# Design review: a nanobody against an Enterobacteriaceae acyl carrier protein

Target acyl carrier protein: MLDTTEQRIYELIKPWCGRSWLTRRAPELTGETSLNITLKMDPEDTAELLVTLFSEFGLNPDDVDLSVYYPRRRGQEIPLTIDMLVSSVRSGKWLYK

Starting nanobody: DVQLVESGGGLVQAGGSLRLSCAASGFTLDTLLLYWGRQAPGKGREWVSGITVRRGFLAYASSVKGRFTISRDNAKNTLYLQMNNLKPEDTALYYCARLDTDRNDKFAKTYWGQGTQVTVSS

Folding the sequences together gives this model.
Amino acid sequence: MLDTTEQRIYELIKPWCGRSWLTRRAPELTGETSLNITLKMDPEDTAELLVTLFSEFGLNPDDVDLSVYYPRRRGQEIPLTIDMLVSSVRSGKWLYK
Amino acid sequence: DVQLVESGGGLVQAGGSLRLSCAASGFTLDTLLLYWGRQAPGKGREWVSGITVRRGFLAYASSVKGRFTISRDNAKNTLYLQMNNLKPEDTALYYCARLDTDRNDKFAKTYWGQGTQVTVSS
């Protein structure tokens, strides 16, 4: 069986993909897909996803400094990617800023 | 400016109950998430429970699910944590926090209370 952790993470993210755009097929999610830039999730949606995901996997969502990914100044955001979520869940702690 | 003040901590025997309160003042209307965390001595912070403001989604850490209940009273601008069937492992400094967004810029900022001590004796 494939890695159930990674599969579950993708399952938790999928509902947010269809909300942003219209009649096209849902984009294929990859580890390089970012919540803030690719999926264009607003900070409340990202916060809800992180709370849900981290609660399930025993990580602390307040370790994520959302101001890094939703900065005051445009163009300075760092992508918040699915790979970052997968790596952090596998390690048991948030690995990034 | 935002101020968060926790209360309701104390010493309780295992199996007992406590209700924590977090009173907020000076807040903006753009709050995204209200939550409780805890930190035991010599350990990292642990997220306990949260509620999203827009959709009212409730989340709990697996270690407290079924025993703790988060709620809020909008009229009193207060967040609560009802803690039942307490265990010595629940001993920690409990803090509330809120994640806000700037009114026009959609950037995120977290505010923290100072915490209230919960001690569960065996």

The largely helical site on the target combined an acidic cluster (D42, E44, D45, E48), nonpolar surface (P43, A47, V51, P61, L66), a separate acid at D62, and a loop bearing Y70, P71 and R72. Residues are numbered sequentially along each chain, without an antibody numbering scheme. Every structure, gain, loss and tie described here was computed rather than measured.

## 1. T52S + R55I

In the binder's CDR2, T52 rested against target E48, and R55 formed a salt bridge with the same acid. The design underperformed the starting sequence in silico. It could not be placed reliably on the target, so no contacts explained the loss.

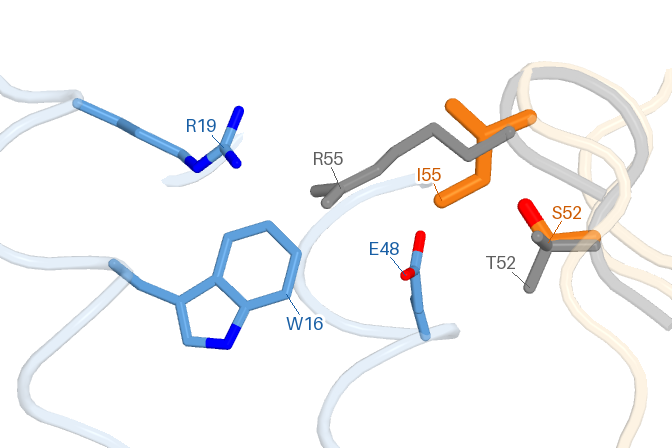
R55I + T52S near target W16, R19 and E48, with old side chains in gray, new ones in orange and target residues in blue. Only one of the repeated predictions is pictured each time, with dashes for its possible hydrogen bonds; only those that persist from model to model count as bonds in the text.

## 2. T52H + A108K

Binder T52 touched target E48, while A108 in CDR3 lay against target L66 and shared a backbone hydrogen bond with Y70. The pair was predicted to be severely damaging. No dependable pose emerged, though either larger side chain may have been hard to accommodate.

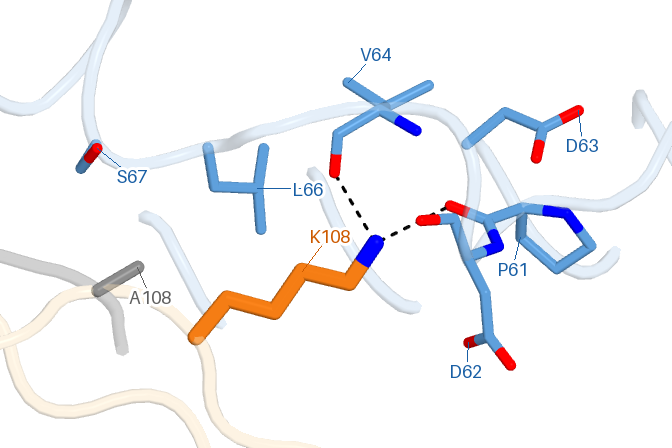
A108K with target P61, D62, V64, L66 and S67.

## 3. L99W + F107Y

In CDR3, binder L99 contacted target L66, and F107 lay on target P71 and R72. This design outperformed the starting nanobody in silico and became the parent sequence.

W99 reached target A47, L50, P61, V64 and L66 and hydrogen-bonded to the V64 backbone, whereas Y107 made no lasting contact. The indole probably helped by filling a nonpolar hollow while donating a hydrogen bond, although neither change was tested alone.

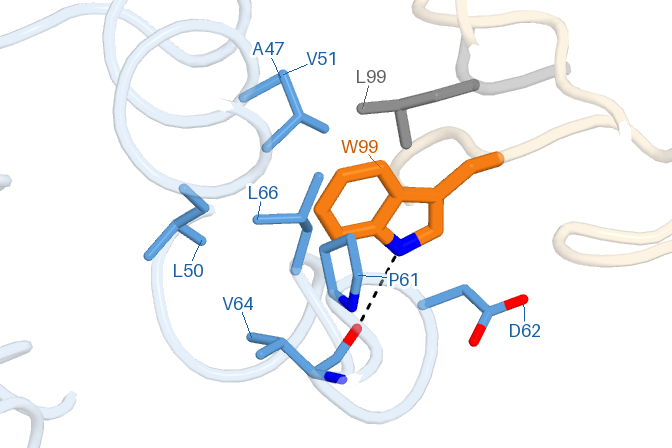
L99W among target A47, L50, P61, V64 and L66.

## 4. R55N + R103E

Binder R55 formed salt bridges with target E44, D45 and E48, and R103 in CDR3 touched target Y70 and hydrogen-bonded to the P71 backbone. The changes were expected to reduce affinity sharply.

N55 hydrogen-bonded to target E48, and E103 had no stable partner. Losing the loop contact while making the binder more negative beside an acidic site may have been responsible.

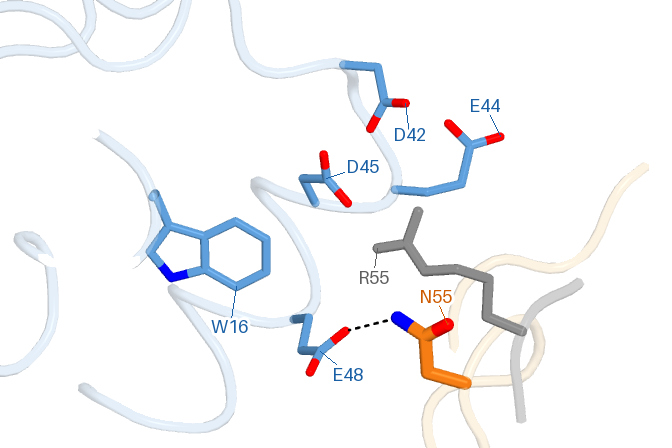
R55N beside target E44, D45 and E48.

## 5. R54Q + R55M

Both CDR2 arginines paired with target acids: R54 with D42 and E44, and R55 with E44, D45 and E48. A much weaker binder was expected from replacing them. The pose was uncertain, but removing both charges plausibly left little to attract the acidic cluster.

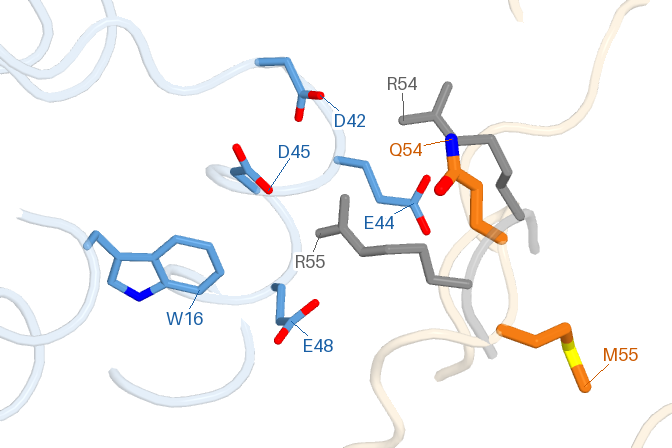
R54Q + R55M laid onto the parent sequence's pose, near target D42, E44, D45 and E48.

## 6. Y35K + D102E

Binder Y35 in CDR1 hydrogen-bonded to target D62, and D102 in CDR3 did so to target S67 and R72. The combination was predicted to be deleterious.

K35 formed a salt bridge with target D62, but E102 only grazed its former partners. The longer acid may have fitted that hydrogen-bond network poorly, and the new ion pair may not have made up for the tyrosine.

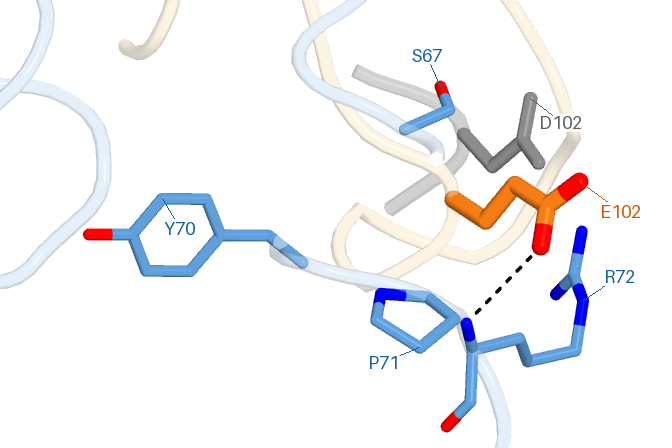
D102E near target S67, Y70, P71 and R72.

## 7. R55H + F57R

Binder R55 bridged to the acidic cluster, and its CDR2 neighbor F57 covered target E48 and V51. These changes were predicted to be neutral, and the parent sequence was kept.

H55 made a backbone hydrogen bond with target E48, binder T52 gained a hydrogen bond to that acid, and R57 hardly engaged. The new bonds, or the relocated positive charge, perhaps offset the lost salt bridges.

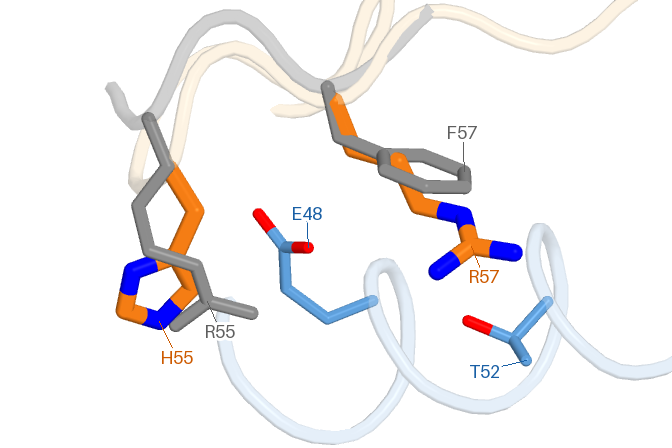
R55H + F57R near target E48 and T52, with the old binder laid onto the new pose.

## 8. Y35F + R55G

Binder Y35 hydrogen-bonded to target D62, while R55 engaged target E44, D45 and E48. In silico, the design underperformed by a wide margin.

F35 still touched target D62 but had no hydroxyl to bond with it, and G55 made no consistent contact. Giving up polar interactions at both acidic regions was the likely cost.

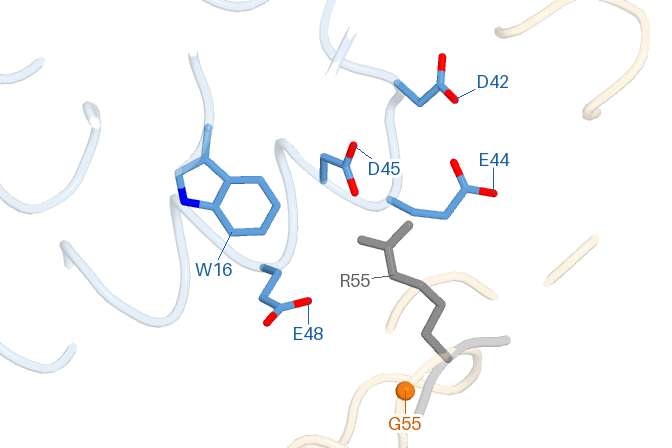
R55G with target D42, E44, D45 and E48.

## 9. Y35K + A59W + D100L

Binder Y35 bonded to target D62, A59 in CDR2 touched target V51, and D100 in CDR3 skimmed target L66 and S67. Together the changes were predicted to be highly deleterious. Without a trustworthy pose, crowding by the tryptophan and loss of the tyrosine remained only possible causes.

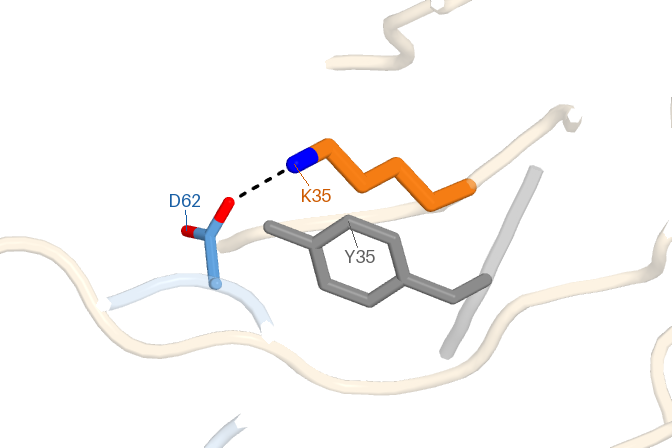
Y35K beside target D62.

## 10. T52L + W99Y

Binder T52 hydrogen-bonded to target E44, and W99 occupied the hollow around target A47, P61 and L66. The result was expected to be a weaker binder.

The pose shifted, with L52 against target A47 and E48 and Y99 only brushing target V64, D65 and L66. The smaller ring probably filled the hollow less well, and leucine could not supply threonine's hydrogen bond.

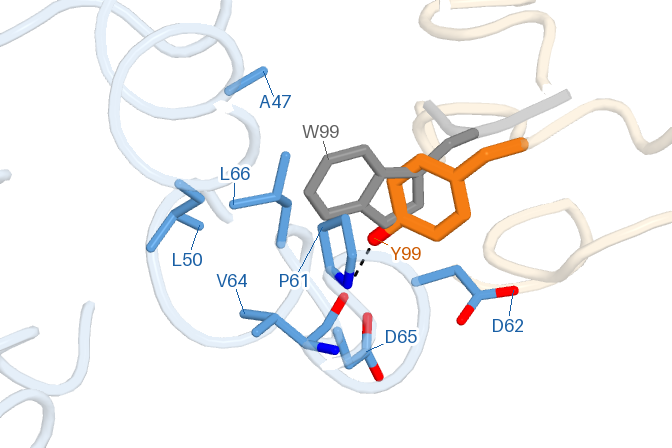
W99Y among target A47, L50, P61, V64, D65 and L66.

## 11. R55H + G56K + D100H

Binder R55 paired with the acidic cluster, whereas G56 lightly touched target E44 and D100 skirted target L66 and S67. This design underperformed in silico.

H55 hydrogen-bonded to target E48, neither K56 nor H100 found a partner, and binder F57 left target V51. Since H55 had been tolerated in design 7, the accompanying changes may have strained the loops.

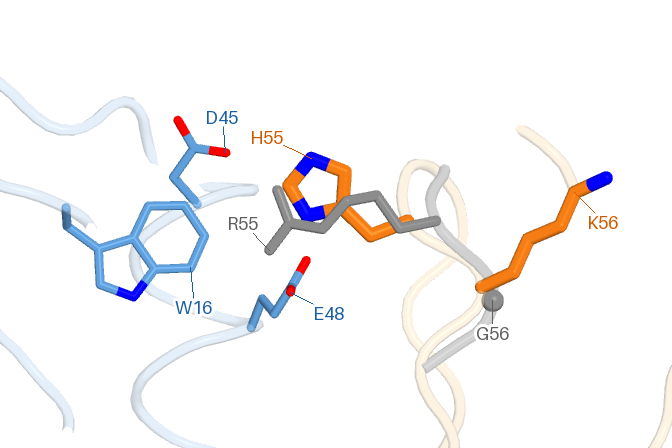
R55H + G56K near target W16, D45 and E48, with the old binder laid onto the new pose.

## 12. Y35E + F57V

Binder Y35 bonded to target D62, and F57 lay across target E48 and V51. Replacing both was expected to reduce affinity.

E35 put a negative charge close to target D62, and V57 reached target E48 but no longer V51. Charge repulsion and reduced nonpolar coverage could both have contributed.

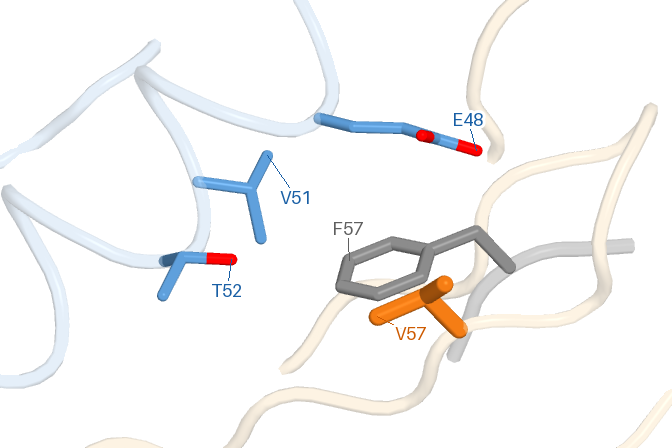
F57V beside target E48, V51 and T52.

## 13. L32Y + V53H + D102Y

Binder L32 in CDR1 sat on target P43, E44 and A47, V53 in CDR2 grazed target E44, and D102 bonded to target S67 and R72. The set was predicted to be damaging.

Y32 and H53 held no contacts, and Y102 lay against target P43 instead. The lost CDR1 packing and CDR3 hydrogen bonds presumably outweighed that gain.

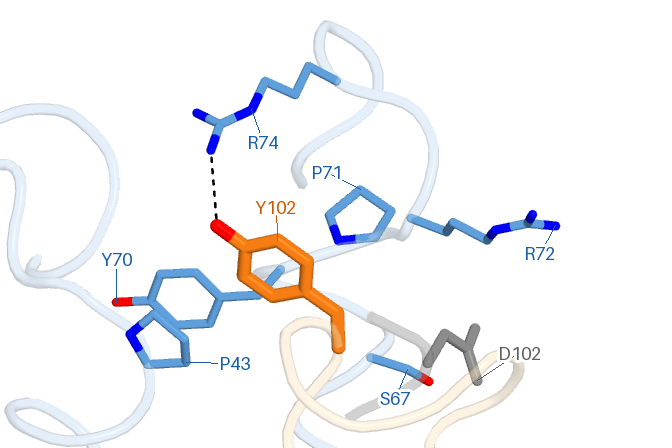
D102Y with target P43, S67, Y70 and R72.

## 14. L32I + A108V

Binder L32 contacted target P43, E44 and A47, while A108 had no persistent contact in the parent sequence. The changes were expected to enhance affinity, and both were carried forward.

I32 retained target P43 and E44. V108 nestled against target P43 and L66 and restored the backbone hydrogen bond with Y70, while binder W112 gained a hydrogen bond to target D62. The compact branched valine may have steadied CDR3, though its effect was not isolated.

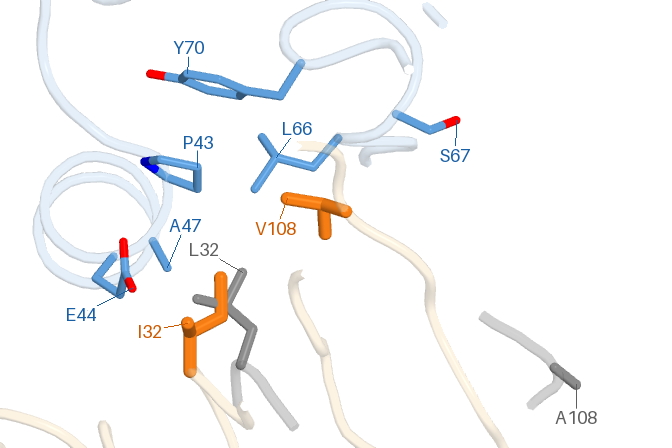
L32I + A108V near target P43, E44, A47, L66 and Y70.

## 15. W99Y + D105Q

In CDR3, binder W99 pressed on target A47, P61 and L66, and D105 formed a salt bridge with target R72. The design underperformed the new parent sequence in silico.

Y99 touched target L66 and bonded to the V64 backbone but missed A47 and P61, and Q105 disengaged. Tyrosine again seemed to cover too little surface, although the lost salt bridge could also have mattered.

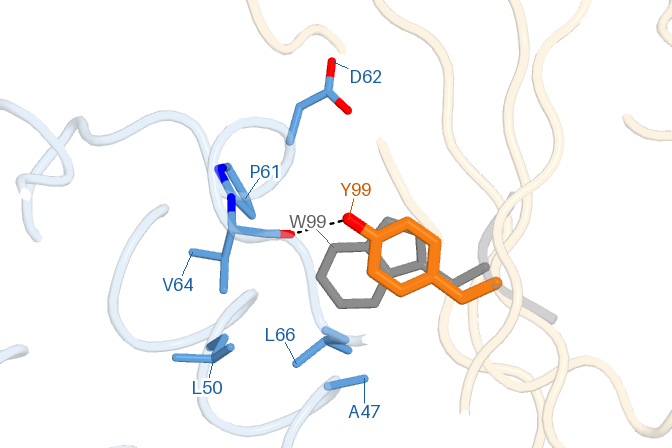
W99Y with target A47, P61, V64 and L66.

## 16. I32L + Y35G + R55I

Binder I32 touched target P43 and E44, Y35 bonded to target D62, and R55 leaned on target W16 while bridging to D45 and E48. A far weaker binder was expected.

L32 regained target A47, but G35 lost target D62, as did the salt bridge from binder R45. I55 merely rested on target E48. As in design 8, weakened polar contacts at both acidic regions offered a likely explanation.

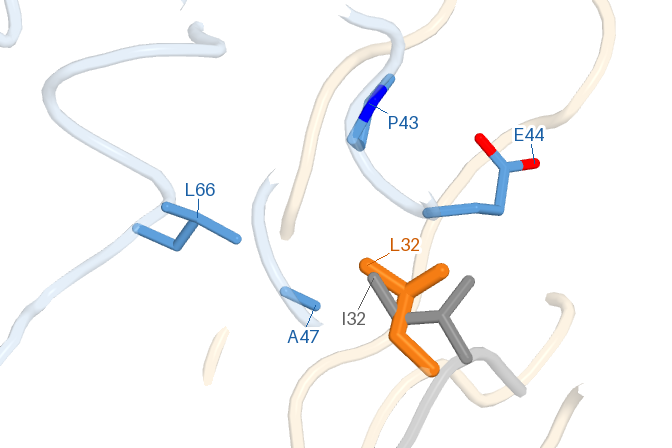
I32L beside target P43, E44, A47 and L66.

## 17. R55N + K106G + K109L

Binder R55 contacted target W16, D45 and E48. In CDR3, K106 brushed target P43, Y70 and P71, and K109 had no regular partner. The changes were predicted to be strongly beneficial, and all entered the parent sequence.

Binder N55 and T52 both hydrogen-bonded to target E48, and binder R45 gained a bond to the target D62 backbone. G106 and L109 made only glancing contacts. Removing the lysines may have let CDR3 settle, but the contacts did not fully explain so large a gain. N55 had also appeared in design 4, so it could not take the credit alone.

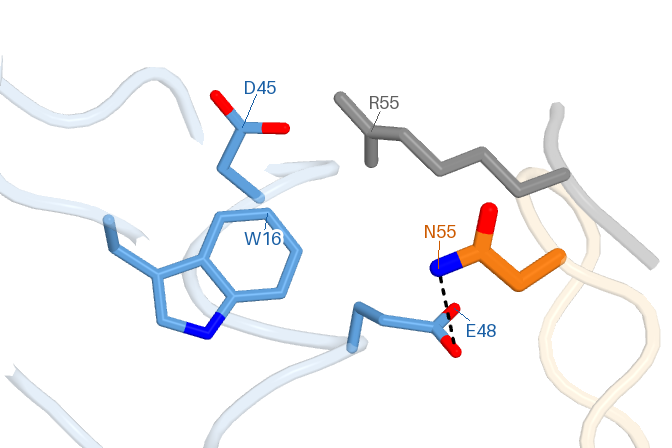
R55N near target W16, D45 and E48.

## 18. R54M + F57S

Binder R54 formed salt bridges with target D42, E44 and D45, and F57 covered target V51, T52 and S55. Affinity was expected to fall steeply. No reliable pose was obtained, plausibly because CDR2 had lost both a charged anchor and an aromatic contact.

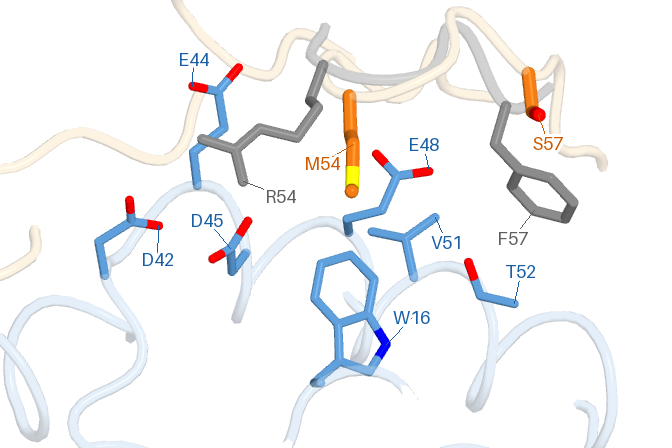
R54M + F57S laid onto the parent sequence's pose, near target D42, E44, D45, V51 and T52.

## 19. F57Y + T101I + G106L

Binder F57 lay on target V51, T52 and S55. In CDR3, T101 touched target P43, and G106 grazed target P43 and Y70. The combination was predicted to be deleterious.

I101 and L106 both contacted target P43, but Y57 kept only target V51. Hydrogen bonds from binder T52 to target E48 and from binder R54 to target E44 disappeared, suggesting that added bulk had disturbed CDR2's fit.

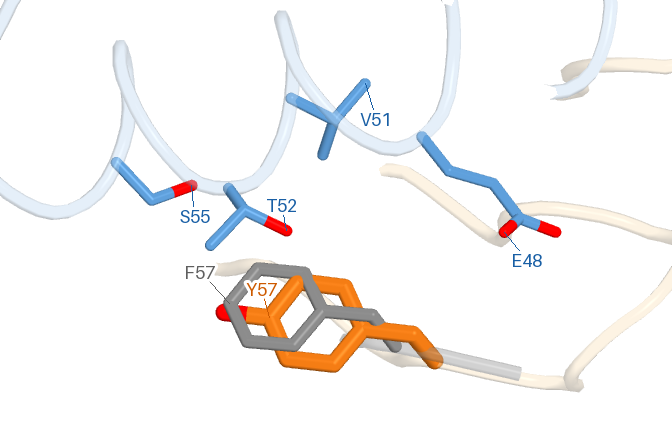
F57Y beside target E48, V51, T52 and S55.

## The final design and what the predictions favor

Design 17 was the best overall and far outperformed the starting nanobody in silico. It carried L32I + R55N + L99W + K106G + F107Y + A108V + K109L, and its interface was modelled with confidence.

Final sequence: DVQLVESGGGLVQAGGSLRLSCAASGFTLDTILLYWGRQAPGKGREWVSGITVRNGFLAYASSVKGRFTISRDNAKNTLYLQMNNLKPEDTALYYCARWDTDRNDGYVLTYWGQGTQVTVSS

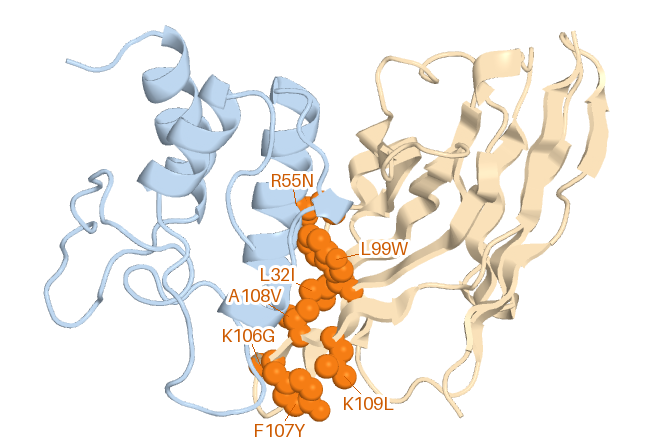
The final complex, with the target in pale blue, the binder in pale orange and side chains that differ from the start as orange spheres.

Because changes always came in groups, preferences at single positions are inferences. On the nonpolar surface, the predictions favor tryptophan at binder position 99 against target A47, P61 and L66, a compact hydrophobe at 108 with its backbone bonded to target Y70, an aliphatic residue at 32 by target P43, and phenylalanine at 57 over target V51.

For the acids, they favor well-placed partners: binder R54 for target D42, E44 and D45; hydrogen-bond donors such as binder T52 and N55 for target E48; and binder Y35, with framework R45, Y95 and W112, around target D62. Positive charge at binder positions 55, 106 and 109 appeared dispensable.

In the binder, the predictions argue against replacing Y35 or R54, shrinking W99, placing glycine or a nonpolar residue at 55, and giving up CDR3's polar contacts with target S67, P71 and R72.